Interviewer: The target is an SRPBCC family protein: MSDPQVLVERRVAATPERVWQVLTDPEGAAGALRGVSGIEVLTPGPFGVGTRWRETRTSAWRSGGFGRSGGAGRGGKGGRGTTEEVYVTAYDPPHRFVAEADAPGVHYVAQFTVVPDLDDTAVLRVALTATATGGTSRLLARLFGHLGAGTAAAVQQDVADLAAAAERGAGRPG

The starting minibinder is: SEVEDKIFELADLAQDPNVDHEEFFDLFREILRMAKAMEDAEDVYAALFPILRQFAALHDDPKIDEVHEELEEAYDEYRQ

Structure prediction before any mutation:
């Protein structure tokens, strides 16, 4: 049985349509994520299979759950970040998509699912799997199992940031 | 292996909210030096990124940015 290493669900006080809009706008989502300093969309056209963007994370290490503005301001600018290309490999609007990324020695697969809930609200579900890119890596598999709670916490922070972005838009119509 | 044992020691330090930050950074840099001496270090470099992210989730220290830059540079050189 293949299963995700991390599964995070969060109720979002916004419509499924609004949550979907936030998730499928990489540049807007980057503004919501505390550790992301830049997004460059590499492909033309609407969001879908084959959409690809370059994502740079700086200050993510300093903002690990604390003072978002303090982390960004304290670290100054110009620091080198971790840059990854993210690309969409499955797209089933308005319910889910799969994004993948190649990081140093690791391949990530993230499934984003939006489930309609009562009173025009939504549940945002993120399932993440990480595997070694050099074939089967027993070391990395053990490591991700060992870090489980911390990895889940990091994903939970990103999900919370995305949920907050969706909720802010929902509270400010027109 | 010796480097793997140190990686898991580092992961334990990263998850400890009361860790001595210098102990973490010293071990991080030791593993990085070991990786630079290895011919096949892809997995070692790959392991250091999520461990540092875990440390940064619990702690705030300017050396986090320093070692992140050191790791990025070493990995870039490894891939050339």
């Amino acid at each position: 049985m293949s299963d995700p290493q991390v599964l995070v669900e969060r109720r979002v006080a916004a419509t499924p349509e609004r949550v979907w809009q936030v998730l499928t706008d990489p540049e807007g989502a980057a503004g919501a994520l505390r550790g992301v300093s830049g997004i460059e969309v590499l492909t033309p056209g609407p969001f879908g299979v084959g959409t690809r963007w370059r994502e740079t994370r700086t200050s993510a290490w300093r903002s690990g759950g604390f003072g978002r503005s303090g982390g960004a301001g304290r670290g100054g600018k110009g620091g080198r970040g971790t840059t990854e290309e993210v690309y969409v490999t499955a797209y089933d609007p308005p319910h889910r998509f799969v994004a993948e990324a190649d990081a140093p020695g690791v391949h990530y697969v993230a499934q984003f699912t939006v489930v309609p809930d009562l009173d025009d609200t939504a549940v945002l579900r993120v399932a993440l799997t990480a595997t070694a890119t050099g074939g089967t890596s027993r070391l990395l598999a053990r490591l991700f199992g060992h870090l489980g709670a911390g990895t889940a916490a990091a994903v939970q922070q990103d999900v919370a940031d995305l949920a907050a972005a969706a909720e802010r838009g929902a509270g400010r119509p027109g | 292996s010796e480097v793997e044992d140190k990686i898991f020691e580092l992961a334990d330090l990263a998850q400890d909210p009361n860790v001595d930050h210098e102990e973490f950074f010293d071990l991080f840099r030791e593993i990085l030096r070991m990786a630079k001496a290895m011919e096949d270090a892809e997995d070692v470099y790959a392991a250091l990124f999520p461990i540092l992210r875990q440390f940064a989730a619990l702690h705030d220290d300017p050396k986090i940015d320093e070692v992140h830059e050191e790791l990025e540079e070493a990995y870039d050189e490894y891939r050339q």

Designer: All structures and outcomes here come from computed predictions, not measurements.

Interviewer: Could p.Phe8Met in the binder weaken the interaction?

Designer: Unlikely; predicted binding stays similar. In helix 1, binder Phe8 lies against target Leu139, Arg142, Leu143 and His146. The pose shifts, but methionine, also hydrophobic, keeps all except Leu139. The starting design remains the parent sequence.

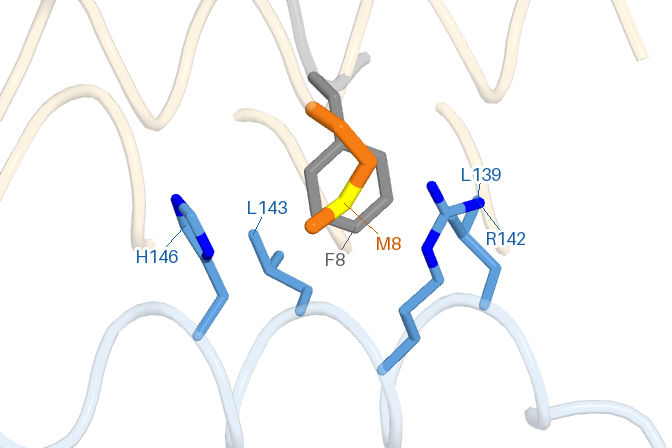
The p.Phe8Met swap, old side chain gray and new orange, with target Leu139, Arg142, Leu143 and His146 in blue. Only one of the repeated predictions is pictured each time, with dashes for its possible hydrogen bonds; the description keeps to bonds found in a majority of the models.

Interviewer: Should p.Leu58Phe with p.His68Lys be avoided?

Designer: No, the pair boosts predicted binding. Binder Leu58 has no stable contact, whereas phenylalanine meets target Ser59 and Trp61. Binder Lys68 gives up histidine's hydrogen bond and packing with that tryptophan. The pose shifts, and binder Arg53 gains a salt bridge to target Glu84. Neither swap can be credited alone; both enter the parent sequence.

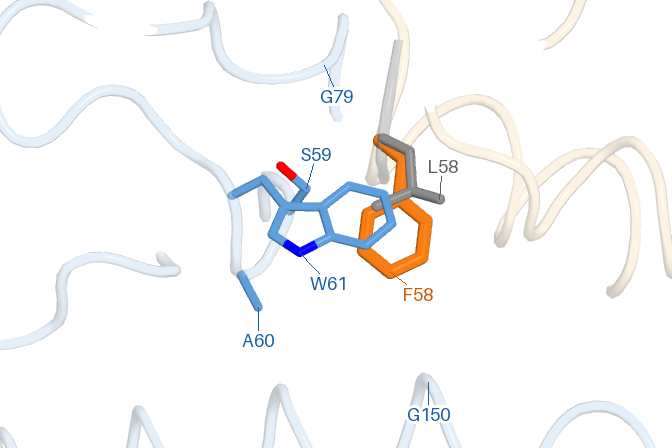
The p.Leu58Phe swap near target Ser59 and Trp61, with the old binder overlaid on the new pose.

Interviewer: Does p.Ala56Asp weaken the interaction?

Designer: Yes, in the prediction it does. Binder Ala56 makes backbone hydrogen bonds with target Gly81 and Arg80, while aspartate only grazes target Arg62. The binder shifts, and its Gln15 stops packing against target Leu147. A charged side chain may disturb that close backbone approach, so alanine stays.

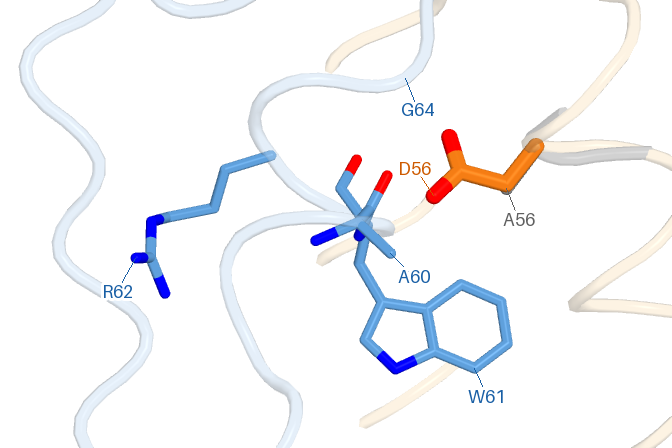
The p.Ala56Asp swap near target Trp61 and Arg62, with the old binder overlaid on the new pose.

Interviewer: Gain, loss or no change from p.Ala11Val, p.Ala47Val and p.Pro62Asp?

Designer: A predicted loss. Marginal contacts become firmer: binder Val11 meets target His146 and Leu147, binder Val47 meets target Leu139, Leu140 and Leu143, and binder Asp62 pairs with target Arg80. However, binder Ala46 loses target Leu140. The branched valines might crowd the interface, but this mutant cannot separate the swaps. None is kept.

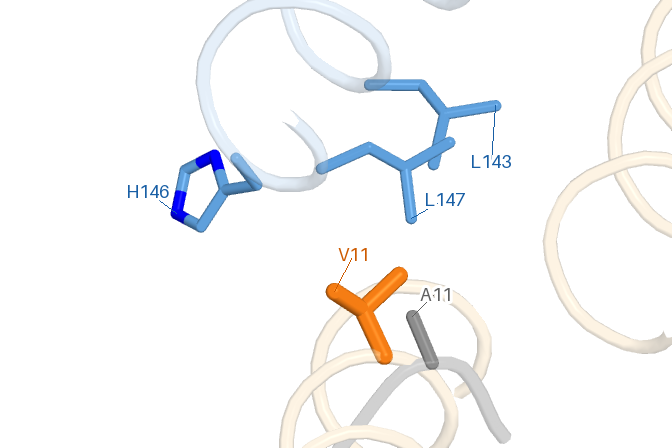
The p.Ala11Val swap beside target Leu143, His146 and Leu147.

Interviewer: Does p.Ala57Leu improve recognition of the target?

Designer: Yes, modelled recognition improves. Alanine's backbone hydrogen bond with target Ser59 gives way to light contact with target Arg57 and Ala154. The benefit may be indirect: binder Gln15 settles against target Gly150, binder Arg53 against target Glu84, and binder Gln54 hydrogen-bonds to target Thr151. The swap joins the parent sequence.

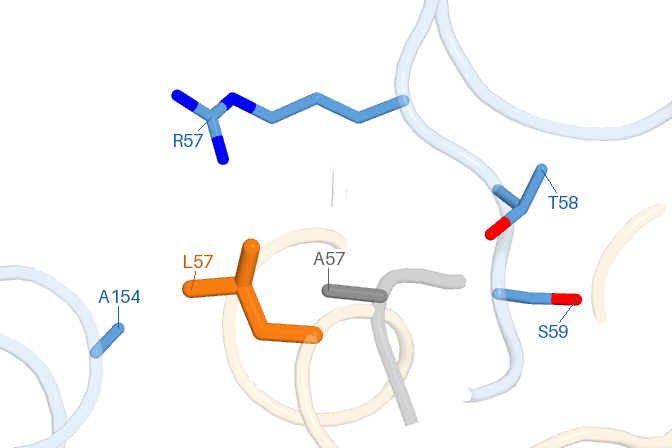
The p.Ala57Leu swap beside target Arg57, Ser59 and Ala154.

Interviewer: How would you categorise p.Phe8Trp, p.Gln15Tyr and p.Ile64Asn together?

Designer: As strongly affinity-reducing, by prediction. In the parent sequence, binder Phe8 rests on a target helix, binder Gln15 hydrogen-bonds to the backbone of target His146 and Gly150, and binder Ile64 has no lasting contact. The mutant cannot be placed reliably, so contacts cannot explain the drop. It is discarded.

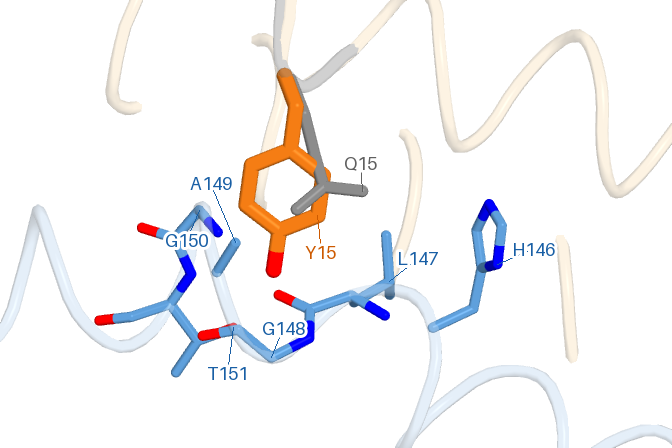
The p.Gln15Tyr swap near target His146, Leu147 and Gly150, with the mutant overlaid on the earlier pose.

Interviewer: Could p.Ala47Val alone weaken the interaction?

Designer: Yes, it is expected to. Binder Ala47 just brushes target Leu140 and Leu143; valine presses on both and on target Leu139. The pose shifts, and binder Gln15 loses both hydrogen bonds to the target backbone. Extra bulk seems to displace the binder, so alanine stays.

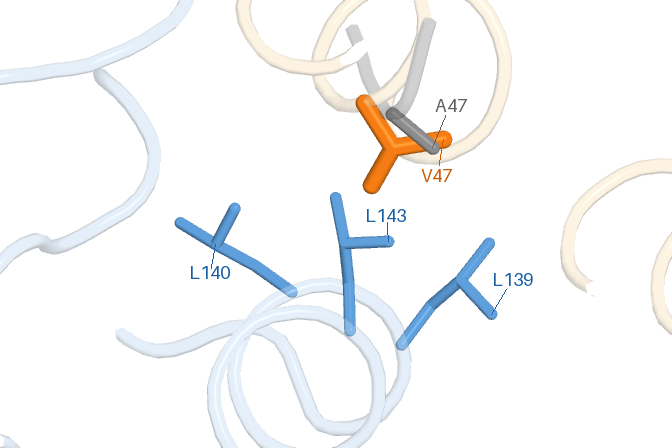
The p.Ala47Val swap beside target Leu139, Leu140 and Leu143.

Interviewer: Should p.Ala11Met with p.Arg53Phe be avoided?

Designer: Yes, predicted binding drops sharply. Binder Ala11 skims target Leu143, His146 and Leu147, where methionine may not fit, and phenylalanine cannot reproduce binder Arg53's salt bridge to target Glu84. Without a trustworthy pose, both explanations remain guesses. The parent sequence stands.

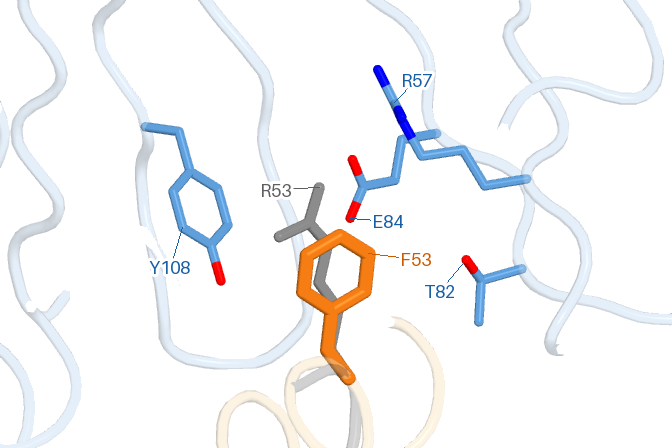
The p.Arg53Phe swap near target Glu84 and Tyr108, with the mutant overlaid on the earlier pose.

Interviewer: Do p.Glu4Ser, p.Ile51Val and p.Asp60Glu weaken the interaction?

Designer: No, the computed interaction is essentially unaffected. Serine loosens binder position 4's contact with target Leu139, valine retains isoleucine's contact with target Leu143, and binder Glu60, like the aspartate, only skirts the region around target Ser59. These modest changes appear tolerated, but are not carried forward.

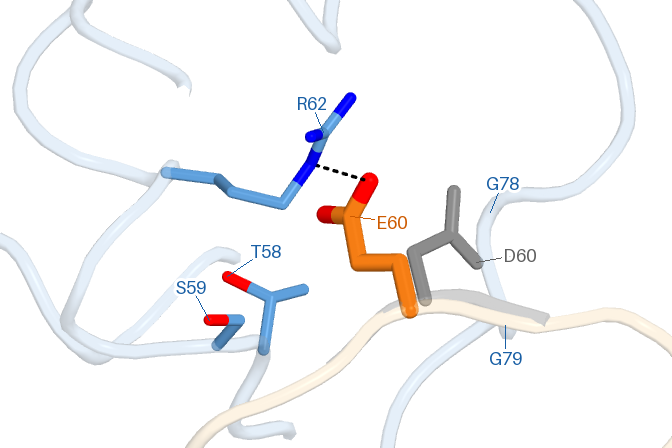
The p.Asp60Glu swap near target Ser59 and Arg62, with the old binder overlaid on the new pose.

Interviewer: Gain, loss or no change from p.Pro50Ala?

Designer: A predicted gain. Binder Pro50 sits against target Val106 and Phe144; alanine lightly touches target Tyr108, Leu143, Phe144 and Leu147. Binder Asp43 now reaches target Leu140, and binder Gln54 hydrogen-bonds to target Leu147's backbone. Proline interrupts helical hydrogen bonding, so removing it may help helix 3 settle. Alanine enters the parent sequence.

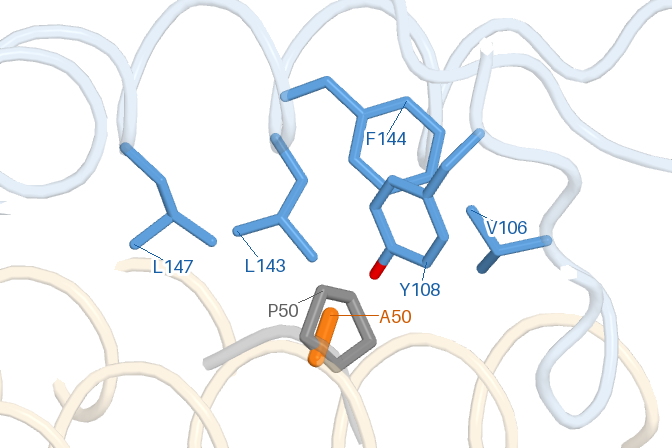
The p.Pro50Ala swap beside target Val106, Tyr108 and Phe144.

Interviewer: Does p.Ala50Trp confer improved recognition?

Designer: No, modelled recognition worsens. Tryptophan packs against everything alanine grazes, plus target Ala130, but binder Gln54 loses its hydrogen bond to target Leu147. The ring may be too large for a close fit. Alanine remains.

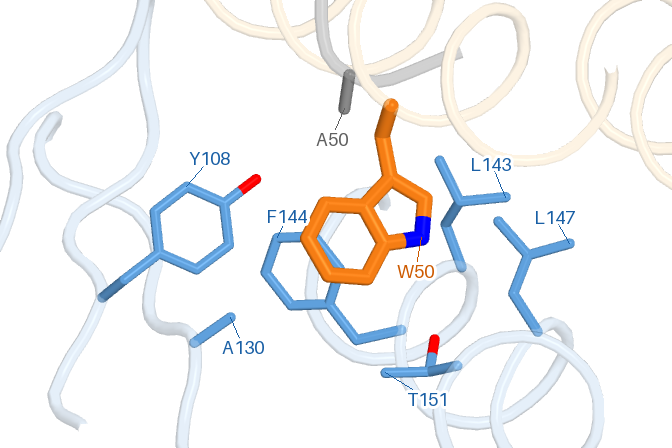
The p.Ala50Trp swap among target Tyr108, Ala130, Phe144 and Leu147.

Interviewer: Categorise p.Phe8Trp with p.Ala47Val: enhancing, reducing or neutral?

Designer: Predicted affinity is greatly reduced. Binder position 8 loses target Leu139, while binder Val47 again presses on the target's three leucines. The binder shifts, its Asp43 and Ala46 lose target Leu140, and its Gln15 loses the hydrogen bond to target His146. Valine alone is unfavorable in an earlier parent sequence; tryptophan's share is uncertain. Neither is kept.

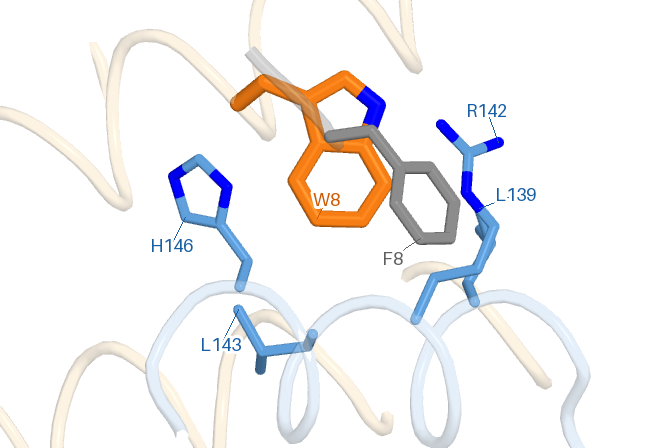
The p.Phe8Trp swap beside target Leu139, Arg142, Leu143 and His146.

Interviewer: Could p.Phe8Met weaken binding in the current parent sequence?

Designer: Unlikely; it is predicted to stay similar. Methionine again gives up target Leu139 and holds target Arg142, Leu143 and His146, suggesting that an aromatic ring is optional here. Phenylalanine stays.

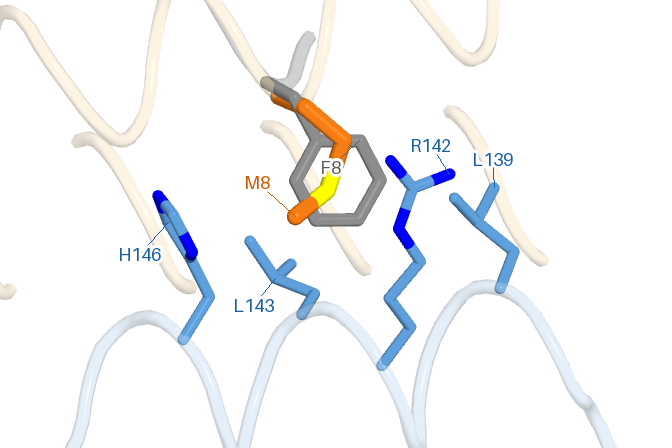
The p.Phe8Met swap beside target Leu139, Arg142, Leu143 and His146.

Interviewer: Should p.Asp43Glu be avoided?

Designer: Not necessarily; it is computed to be neutral. Both acids hydrogen-bond to target Ser137, which may explain the tolerance, although packing moves from target Leu140 to target Ser137 and Leu139. The parent sequence keeps aspartate.

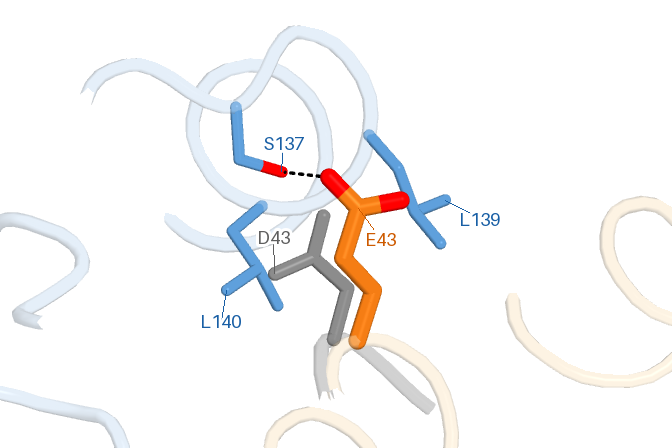
The p.Asp43Glu swap beside target Ser137, Leu139 and Leu140.

Interviewer: Do p.Ala47Leu, p.Phe58Tyr and p.Asp65Glu weaken the interaction?

Designer: Yes, the predicted interaction is far weaker. In the parent sequence, binder Ala47 lies near the target's leucines, binder Phe58 now covers target Gly150, Ala153 and Ala154, and binder Asp65 pairs with target Arg80. No dependable pose emerges for the mutant. Crowding by leucine would fit the valine results, but the other swaps could contribute. All are dropped.

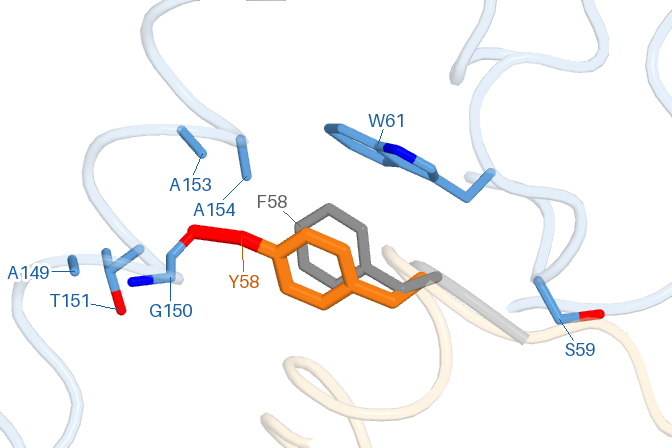
The p.Phe58Tyr swap near target Trp61, Gly150, Ala153 and Ala154.

Interviewer: Gain, loss or no change from p.Asn18Asp, p.Gln54Val and p.Glu69Asp?

Designer: A gain in predicted binding. Binder Val54 keeps packing against target Leu147 but forfeits glutamine's hydrogen bonds to it and to target Thr151. Binder position 69, previously unengaged, forms a salt bridge with target Arg80, while binder position 18 still has no stable partner. Binder Leu57 also settles onto target Ala154. Charge pairing or hydrophobic fit could be responsible; all three swaps enter the parent sequence.

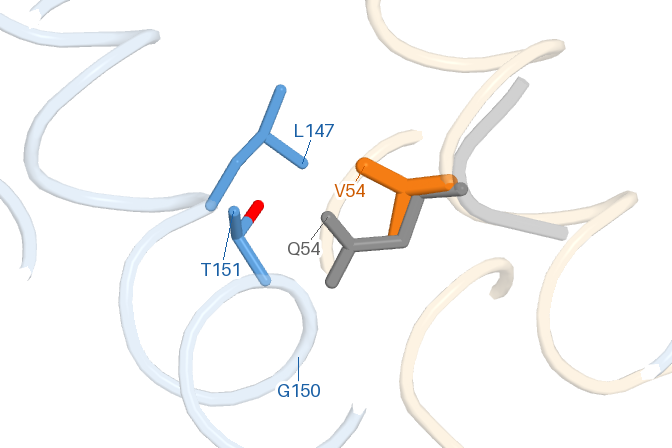
The p.Gln54Val swap beside target Leu147, Gly150 and Thr151.

Interviewer: Does p.Asp5Glu improve recognition?

Designer: No; predicted recognition is essentially unchanged. Neither acid makes a lasting target contact, and the charge is the same. Aspartate stays.

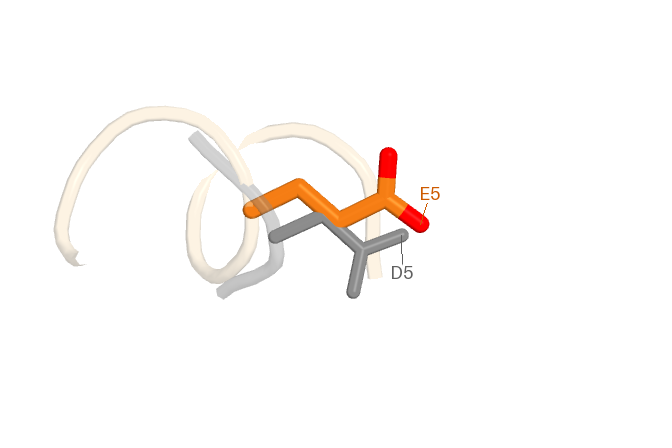
The p.Asp5Glu swap, with no target residue near enough to draw.

Interviewer: Which design comes out best overall?

Designer: The one carrying p.Asn18Asp, p.Pro50Ala, p.Gln54Val, p.Ala57Leu, p.Leu58Phe, p.His68Lys and p.Glu69Asp. It is predicted to bind far better than the start, with a confidently modelled interface: SEVEDKIFELADLAQDPDVDHEEFFDLFREILRMAKAMEDAEDVYAALFAILRVFALFHDDPKIDEVKDELEEAYDEYRQ

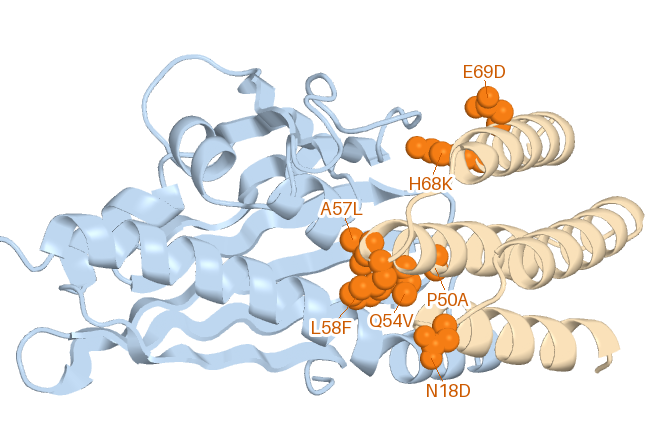
The final complex, target pale blue and binder pale orange, with side chains that differ from the start as orange spheres.

Interviewer: What does this target want from a binder?

Designer: The predictions favor hydrophobic side chains along the target's helical surface from Leu139 to Ala154. Binder Ile7, Phe8, Ala46, Ile51, Val54, Leu57 and Phe58 supply them, with methionine acceptable at position 8. Binder Phe49 and Tyr75 cover target Pro104.

Polar partners surround that patch. Binder Asp12 hydrogen-bonds to target His146, binder Gln15 to the nearby backbone, and either acid at binder position 43 to target Ser137. Binder Arg53, Asp60 and Asp69 complement the charges of target Glu84, Arg62 and Arg80, respectively, though none is tested alone.

The predictions also favor alanine at binder positions 47, 50 and 56. They argue against valine at 47, proline or tryptophan at 50, and aspartate at 56. Added bulk that wins local packing but costs hydrogen bonds elsewhere appears to be a poor trade on this target.